Student: How can a binder cover exposed hydrophobic side chains while also satisfying the polar groups around them? That is the problem at this site on a WYL domain-containing protein from Carnobacterium divergens.

The target sequence is: MQKQTKLGTDFEVEIKEQAKDLFYKENYPSMKLIETDKIIIKGSYQQHEEPFIANYLLRYGETILAIRPPALKKIVENRINELAKYYQNIQ

The starting nanobody is: EVQLVESGGGLVQPGGSLRLSCAASGGTSGYPIMGWFRQAPGKEREFVAAINTNTGITAYADSVKGRFTISADNSKNTAYLQMNSLKPEDTAVYYCAKGDLGRYYDWGQGTLVTVSS

The predicted pose of the binder on its target:
């Protein structure tokens, strides 16, 4: 049941100063980096693009300070758990 | 300004296989996502599969996981959709699309896949 209307989900990811270079080296063209008292990556993703955004954010590692909305944070957490399980089974 | 041309559609029996191709020309290198969507008569267009051609990361609709495989050949600017274990409910016009996170900018004209006895 359902097909859902494909609406983008807007997101914000707050990062540490040292991660600015990671953003400038590789980003999706639609993403923006906003620098105020915080450094925020802003963008959007469609429901079926969760693997793309999760994989992209993993590269930031411990330089991520916050992920909004909570649903995106959970997607990233789930991806980390999947990777941990995968590595348990490799040689 | 990107032109996308789908090919490989046709009539196939349930349980059969088809391979769709989507060749891109005239495009900008800034749009890394190539995807497949499909639309059956009387239904809304739905997502099937997509690949980030720079990283190789893929995404699939639940209804096709395990049966369809998307891949890309960057030297030919072409994405492929290998469709195995086809079912009558896979019958649709399949559209290739190219875009960015959050939006597809370019669409092909579609190729018909009919799965029927």
């Amino acid at each position: 049941m359902q097909k859902q209307t494909k609406l983008g989900t807007d997101f914000e990811v707050e990062i540490k100063e040292q991660a600015k270079d990671l953003f400038y080296k590789e980003n999706y063209p639609s993403m923006k980096l906003i620098e105020t008292d915080k450094i925020i990556i802003k963008g959007s993703y469609q429901q079926h693009e969760e693997p793309f955004i999760a994989n992209y954010l993993l590269r930031y590692g411990e330089t991520i300070l916050a992920i909004r909305p909570p649903a995106l944070k959970k997607i990233v957490e789930n991806r980390i758990n999947e990777l941990a399980k995968y590595y348990q089974n490799i040689q | 300004e990107v032109q996308l041309v789908e090919s490989g559609g046709g009539l196939v029996q349930p349980g059969g296989s088809l391979r769709l191709s989507c060749a891109a020309s005239g495009g900008t290198s800034g749009y890394p996502i190539m995807g497949w969507f499909r639309q059956a008569p009387g239904k809304e267009r739905e997502f099937v599969a997509a690949i980030n051609t720079n990283t190789g990361i893929t995404a699939y609709a639940d209804s096709v996981k395990g049966r369809f495989t998307i891949s890309a050949d960057n030297s030919k600017n072409t994405a492929y959709l290998q469709m195995n274990s086809l079912k009558p409910e896979d019958t649709a016009v399949y559209y290739c699309a190219k875009g960015d996170l959050g939006r597809y900018y370019d669409w092909g004209q579609g190729t018909l896949v009919t799965v029927s006895s």

Tutor: Every structure and outcome here is computed rather than measured, reflecting how favorable each variant's predicted interface looks. Numbering runs sequentially along each chain, without an antibody scheme, and edits always name binder residues.

Student: Binder Leu101, in CDR3, touches target Tyr28, Glu49, Phe52 and Ile53, and its backbone hydrogen-bonds to Ser30. Is Leu101Val an improvement or a regression?

Tutor: A predicted regression, so leucine stays. Valine gains target Tyr45 but loses Glu49 and Phe52, probably because it is too short to fill this largely hydrophobic pocket.

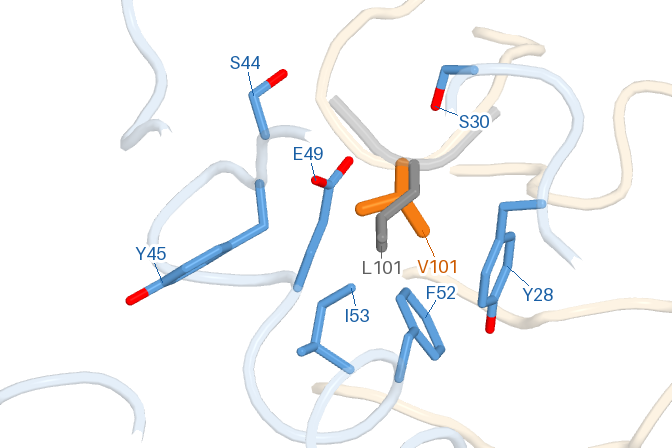
Leu101Val, with the old side chain gray, the new one orange, and target residues including Tyr28, Phe52 and Ile53 blue. Only one of the repeated predictions is pictured each time, with dashes for its possible hydrogen bonds; the description keeps to bonds found in a majority of the models.

Student: Binder Ile57, in CDR2, rests against target Pro51, Phe52 and Asn55, while CDR3's Tyr104 grazes target Gln46 and Glu49. How does Ile57Leu/Tyr104Ala compare with the start?

Tutor: It is predicted to bind better and becomes the best design so far. Leucine keeps the same partners. The pose shifts, and the backbones of binder Ala104 and Gly102 hydrogen-bond to those of target Thr5 and Leu7, respectively. Removing the ring may let CDR3 settle closer, but this design cannot separate the edits.

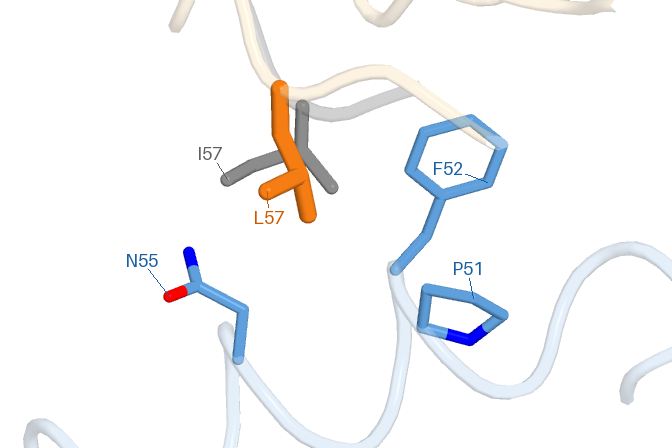
Ile57Leu beside target Pro51, Phe52 and Asn55.

Student: CDR3's Asp100 contacts target Pro29 and Ser30, hydrogen-bonding to the latter's backbone. Tell me what Asp100Asn does to affinity.

Tutor: It sharply lowers predicted affinity. Asparagine keeps only Pro29, and binder Ile33 and Asn52 lose their hold on target Tyr28. A carboxylate likely accepts that backbone hydrogen bond better than a neutral amide.

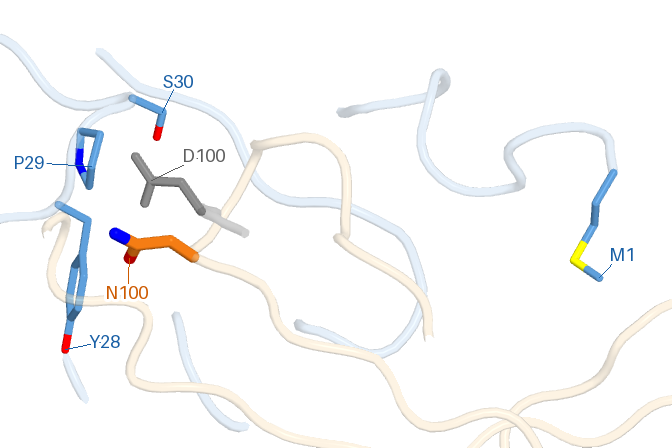
Asp100Asn beside target Tyr28, Pro29 and Ser30.

Student: Binder Leu101 now sits among target Tyr28, Tyr45, Glu49 and Ile53, and binder Arg103 lies against target Lys6 and Ser30. Is binding preserved, improved or reduced following Leu101Ile/Arg103Lys?

Tutor: Reduced, in the prediction. Isoleucine adds target Phe52, while lysine loses Lys6. Either the altered branching or the missing guanidinium could be responsible.

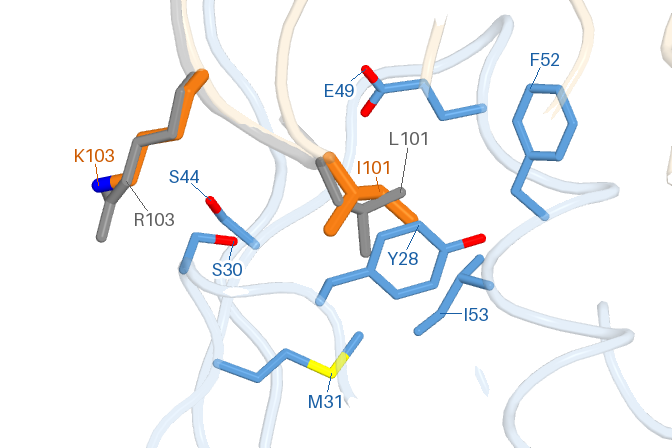
Leu101Ile/Arg103Lys with target Tyr28, Ser30, Phe52 and Ile53.

Student: The backbone of binder Gly102 hydrogen-bonds to target Leu7, Ser44 and Glu49. Is Gly102Met a step forward or back?

Tutor: A large predicted step back. No reliable binding arrangement emerges, suggesting that this closely held stretch of CDR3 lacks room for a side chain.

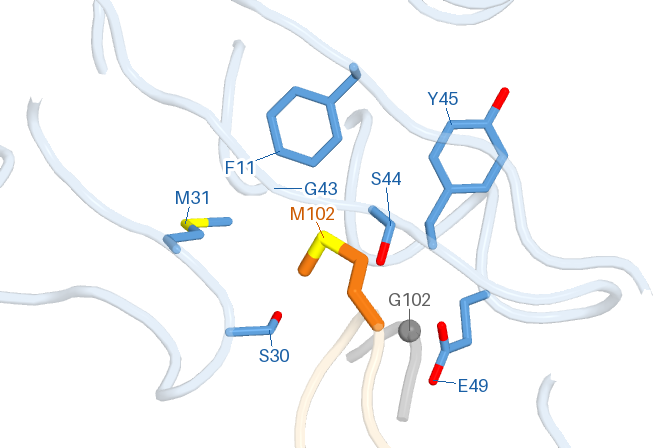
Gly102Met among target Phe11, Ser44, Tyr45 and Glu49.

Student: CDR1's Pro32 leans on target Tyr28. Following Pro32Leu, how does the binder compare with the best design so far?

Tutor: It is expected to bind comparably, so proline stays. Leucine still meets Tyr28, and binder Tyr31 gains a hydrogen bond to target Gln4. Either nonpolar side chain seems adequate here.

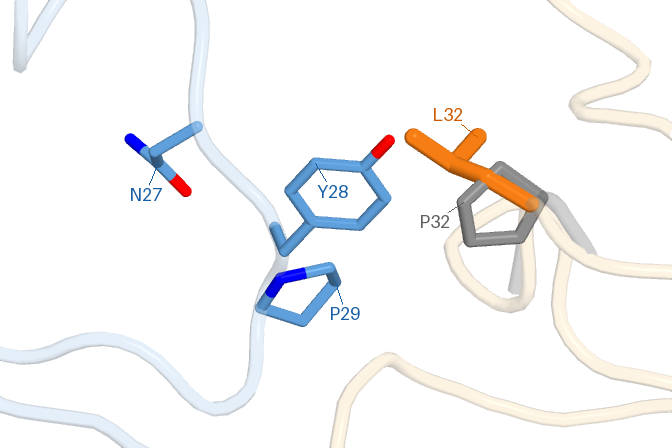
Pro32Leu beside target Asn27, Tyr28 and Pro29.

Student: Binder Asn52, in CDR2, hydrogen-bonds to target Tyr28 and touches target Phe52, while binder Gly102 makes those backbone bonds. What does Asn52Gln/Gly102Ala do to affinity?

Tutor: It greatly lowers modelled affinity. Glutamine keeps asparagine's contacts. Alanine presses against target Ser44 and Tyr45, and the hydrogen bonds to Leu7 and Ser44 disappear. Even a methyl may crowd the loop, though the longer glutamine could contribute.

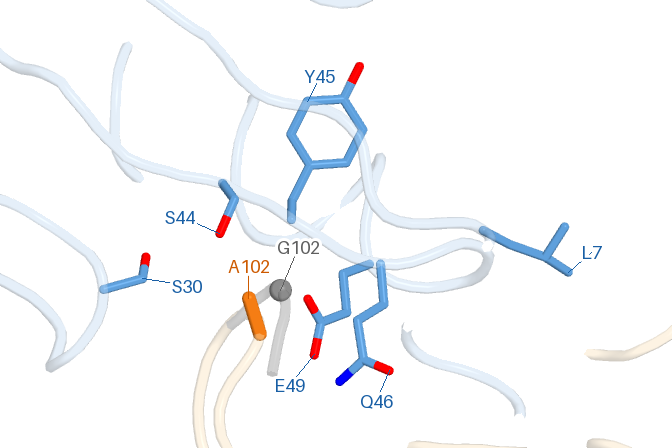
Gly102Ala among target Leu7, Ser44, Tyr45 and Glu49.

Student: Binder Asp100 still holds target Pro29 and Ser30. Does Asp100Gly preserve, improve or reduce binding?

Tutor: Predicted binding is much reduced. The pose shifts, leaving glycine only brushing target Gln46 and Glu49. Losing the carboxylate probably frees CDR3 from an anchor.

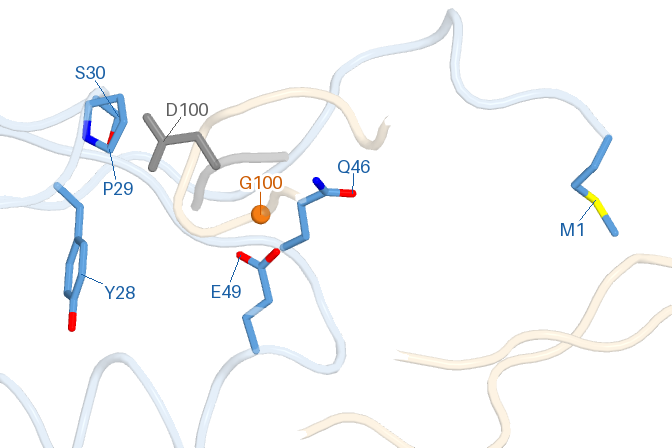
Asp100Gly with target Pro29, Ser30, Gln46 and Glu49.

Student: Binder Leu57 covers Pro51, Phe52 and Asn55 on a target helix. Is Leu57Phe an improvement or a regression?

Tutor: A predicted improvement, and it is carried forward. Phenylalanine covers the same residues, while binder Pro32 gains target Pro29 and binder Ile33 loses target Phe52. The ring may fit this surface better than leucine, though the contacts alone don't explain the gain.

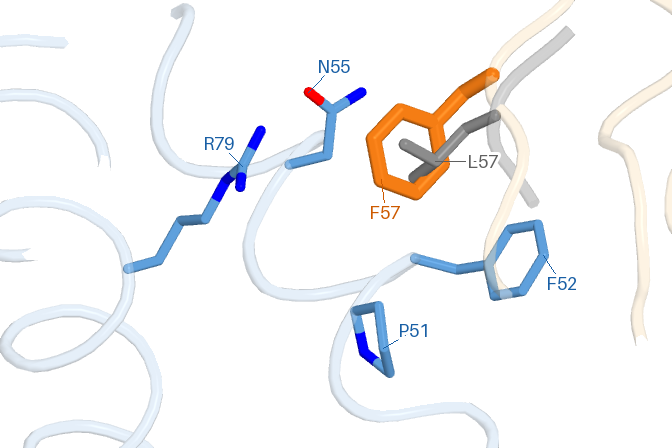
Leu57Phe beside target Pro51, Phe52, Asn55 and Arg79.

Student: Binder Phe57 now occupies that patch, and CDR3's Asp106 has no lasting target contact. How does Phe57Arg/Asp106Tyr compare with the best design so far?

Tutor: It is predicted to bind far worse. The pose shifts, and arginine loses target Asn55 and sits near target Arg79, while tyrosine finds no steady partner. Repulsion between positive charges is plausible, but neither edit is isolated.

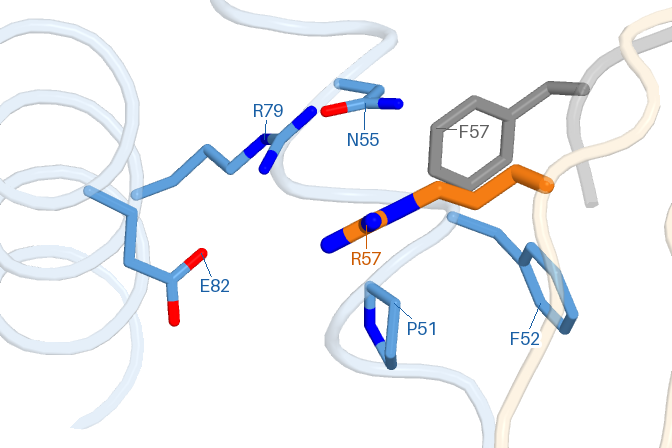
Phe57Arg with target Pro51, Phe52, Arg79 and Glu82.

Student: At that same helical patch, tell me what Phe57Ile does to affinity.

Tutor: It leaves computed affinity about unchanged, so phenylalanine stays. Isoleucine touches target Phe52 and Asn55 but misses Pro51, while binder Ile33 regains Phe52. An aromatic ring is apparently not essential.

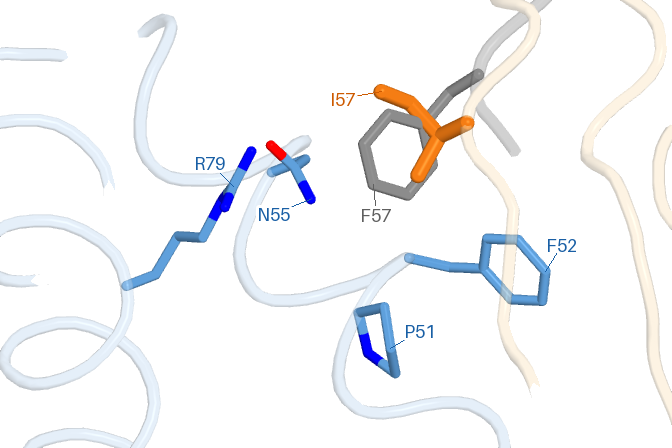
Phe57Ile beside target Pro51, Phe52 and Asn55.

Student: Binder Ala104 nestles against target Thr5, their backbones hydrogen-bonded. Is binding preserved, improved or reduced following Ala104Tyr?

Tutor: Greatly reduced, by prediction. Tyrosine hydrogen-bonds to target His48 instead, and binder Gly102 loses its bonds to target Leu7 and Ser44. This lone reversal supports the idea that a small residue lets CDR3's backbone reach the target.

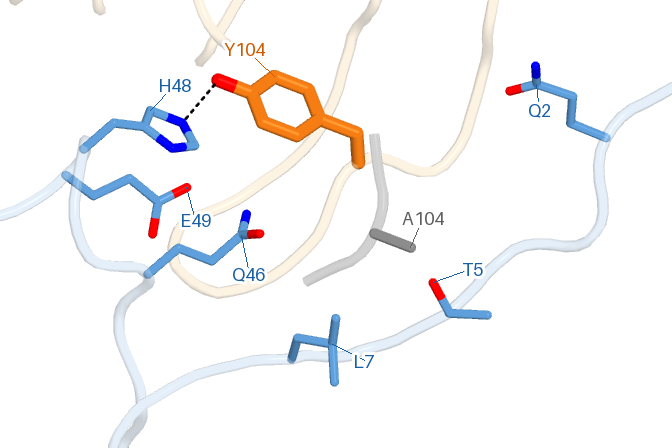
Ala104Tyr with target Thr5, Leu7 and His48.

Student: Binder Leu101 remains among target Tyr28, Tyr45, Glu49 and Ile53. Is Leu101Asp an improvement or a regression?

Tutor: A severe predicted regression, with no dependable placement of the binder. Burying a carboxylate among hydrophobic groups, beside acidic Glu49, is probably costly.

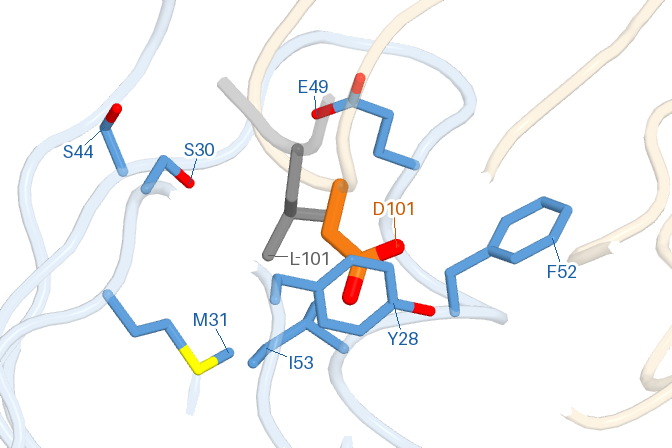
Leu101Asp laid onto the earlier design's pose, with target Tyr28, Glu49 and Ile53.

Student: And with Leu101Arg in that same pocket, how does the binder compare with the best design so far?

Tutor: It is expected to bind far worse, and its position is again uncertain. Although target Glu49 offers an opposite charge, the pocket seems to need leucine's nonpolar shape.

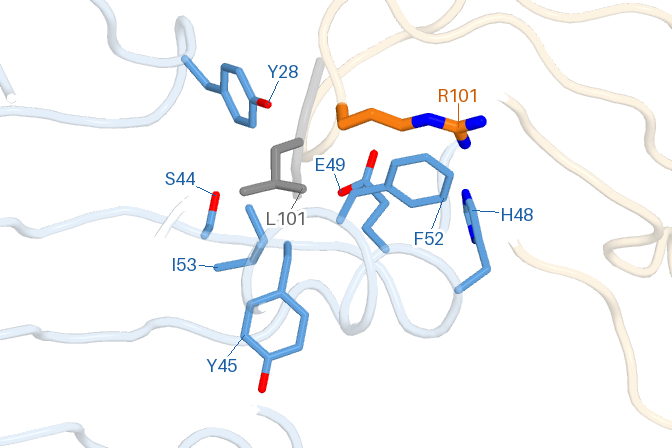
Leu101Arg among target Tyr28, Tyr45, Glu49 and Ile53.

Student: Binder Asp100 holds target Pro29 and Ser30, and binder Ala104 meets target Thr5. What does Asp100Leu/Ala104Glu do to affinity?

Tutor: It lowers predicted affinity. In a shifted pose, leucine only skims target Tyr28, His48 and Glu49, and glutamate hardly reaches Thr5. Both positions lose hydrogen bonds to the target's backbone, so either edit may be responsible.

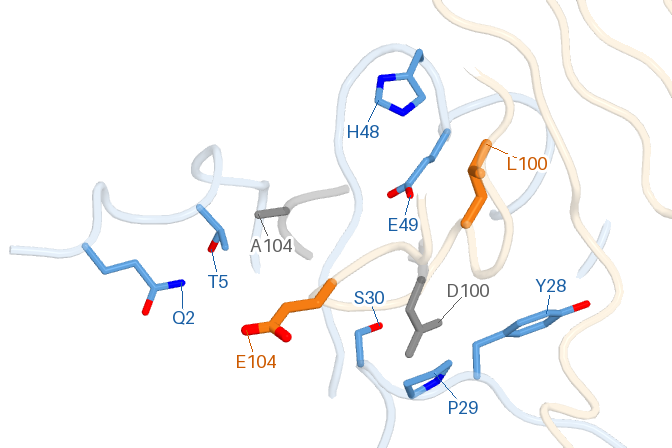
Asp100Leu/Ala104Glu with target Thr5, Tyr28, Pro29 and Ser30.

Student: With binder Phe57 on target Pro51, Phe52 and Asn55, and binder Asp100 on target Pro29 and Ser30, does Phe57Tyr/Asp100Tyr preserve, improve or reduce binding?

Tutor: Modelled binding is much reduced. Binder Tyr57 adds target Arg79, but binder Tyr100 keeps only target Pro29. Losing Ser30 echoes the other aspartate replacements and is the likelier cause, though the pairing leaves that open.

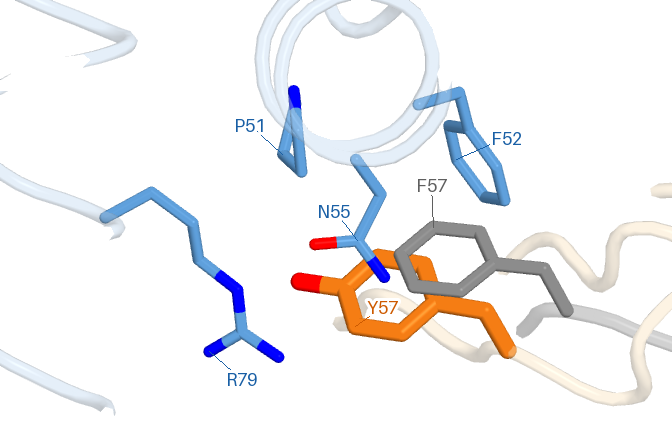
Phe57Tyr beside target Pro51, Phe52, Asn55 and Arg79.

Student: Binder Gly102 still bonds through its backbone to target Leu7, Ser44 and Glu49. Is Gly102Tyr an improvement or a regression?

Tutor: A large predicted regression, leaving no trustworthy pose to inspect. As with methionine, the side chain probably cannot fit.

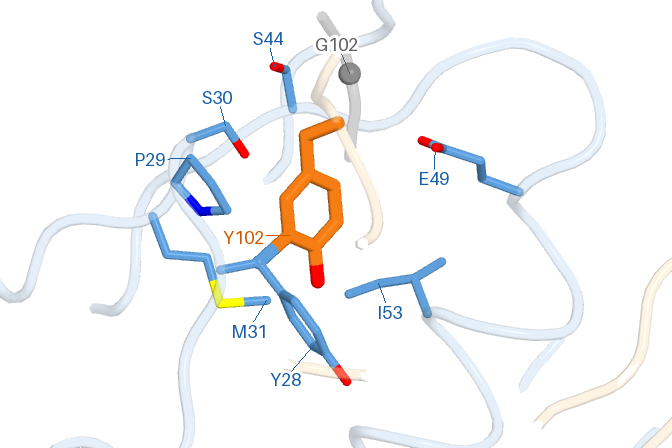
Gly102Tyr among target Ser30, Met31, Ser44 and Glu49.

Student: Which design is best overall?

Tutor: The one carrying Ile57Phe/Tyr104Ala, predicted to bind far better than the start, with a confidently modelled interface.

Its sequence is: EVQLVESGGGLVQPGGSLRLSCAASGGTSGYPIMGWFRQAPGKEREFVAAINTNTGFTAYADSVKGRFTISADNSKNTAYLQMNSLKPEDTAVYYCAKGDLGRAYDWGQGTLVTVSS

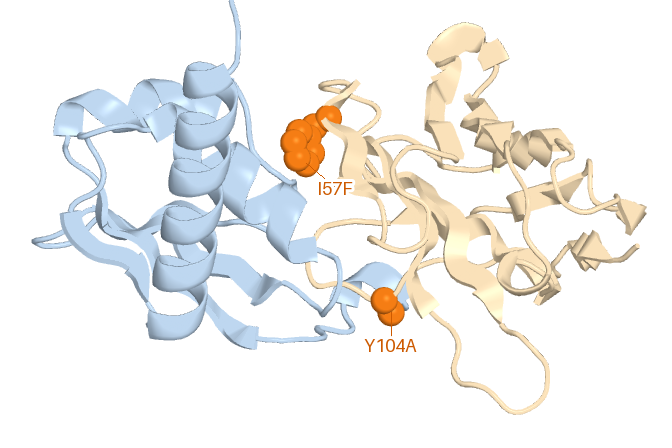
The whole final complex, with the target pale blue, the binder pale orange, and the side chains changed by Ile57Phe/Tyr104Ala as orange spheres.

Student: What does this target want from a binder?

Tutor: The predictions favor a closely fitting CDR3. They want aspartate at 100 to bond to the backbone of target Ser30, and leucine at 101 to fill the pocket lined by target Tyr28, Tyr45 and Ile53. Glycine at 102 and a small residue, alanine, at 104 appear to let the loop's backbone pair with target Leu7 and Thr5.

In CDR2, they favor phenylalanine or isoleucine at 57, over target Pro51 and Phe52, while CDR1's position 32 accepts proline or leucine. They argue against replacing binder Asp100, shortening or charging 101, adding a side chain at 102 or a bulky ring at 104, and, less certainly, placing a positive charge near target Arg79.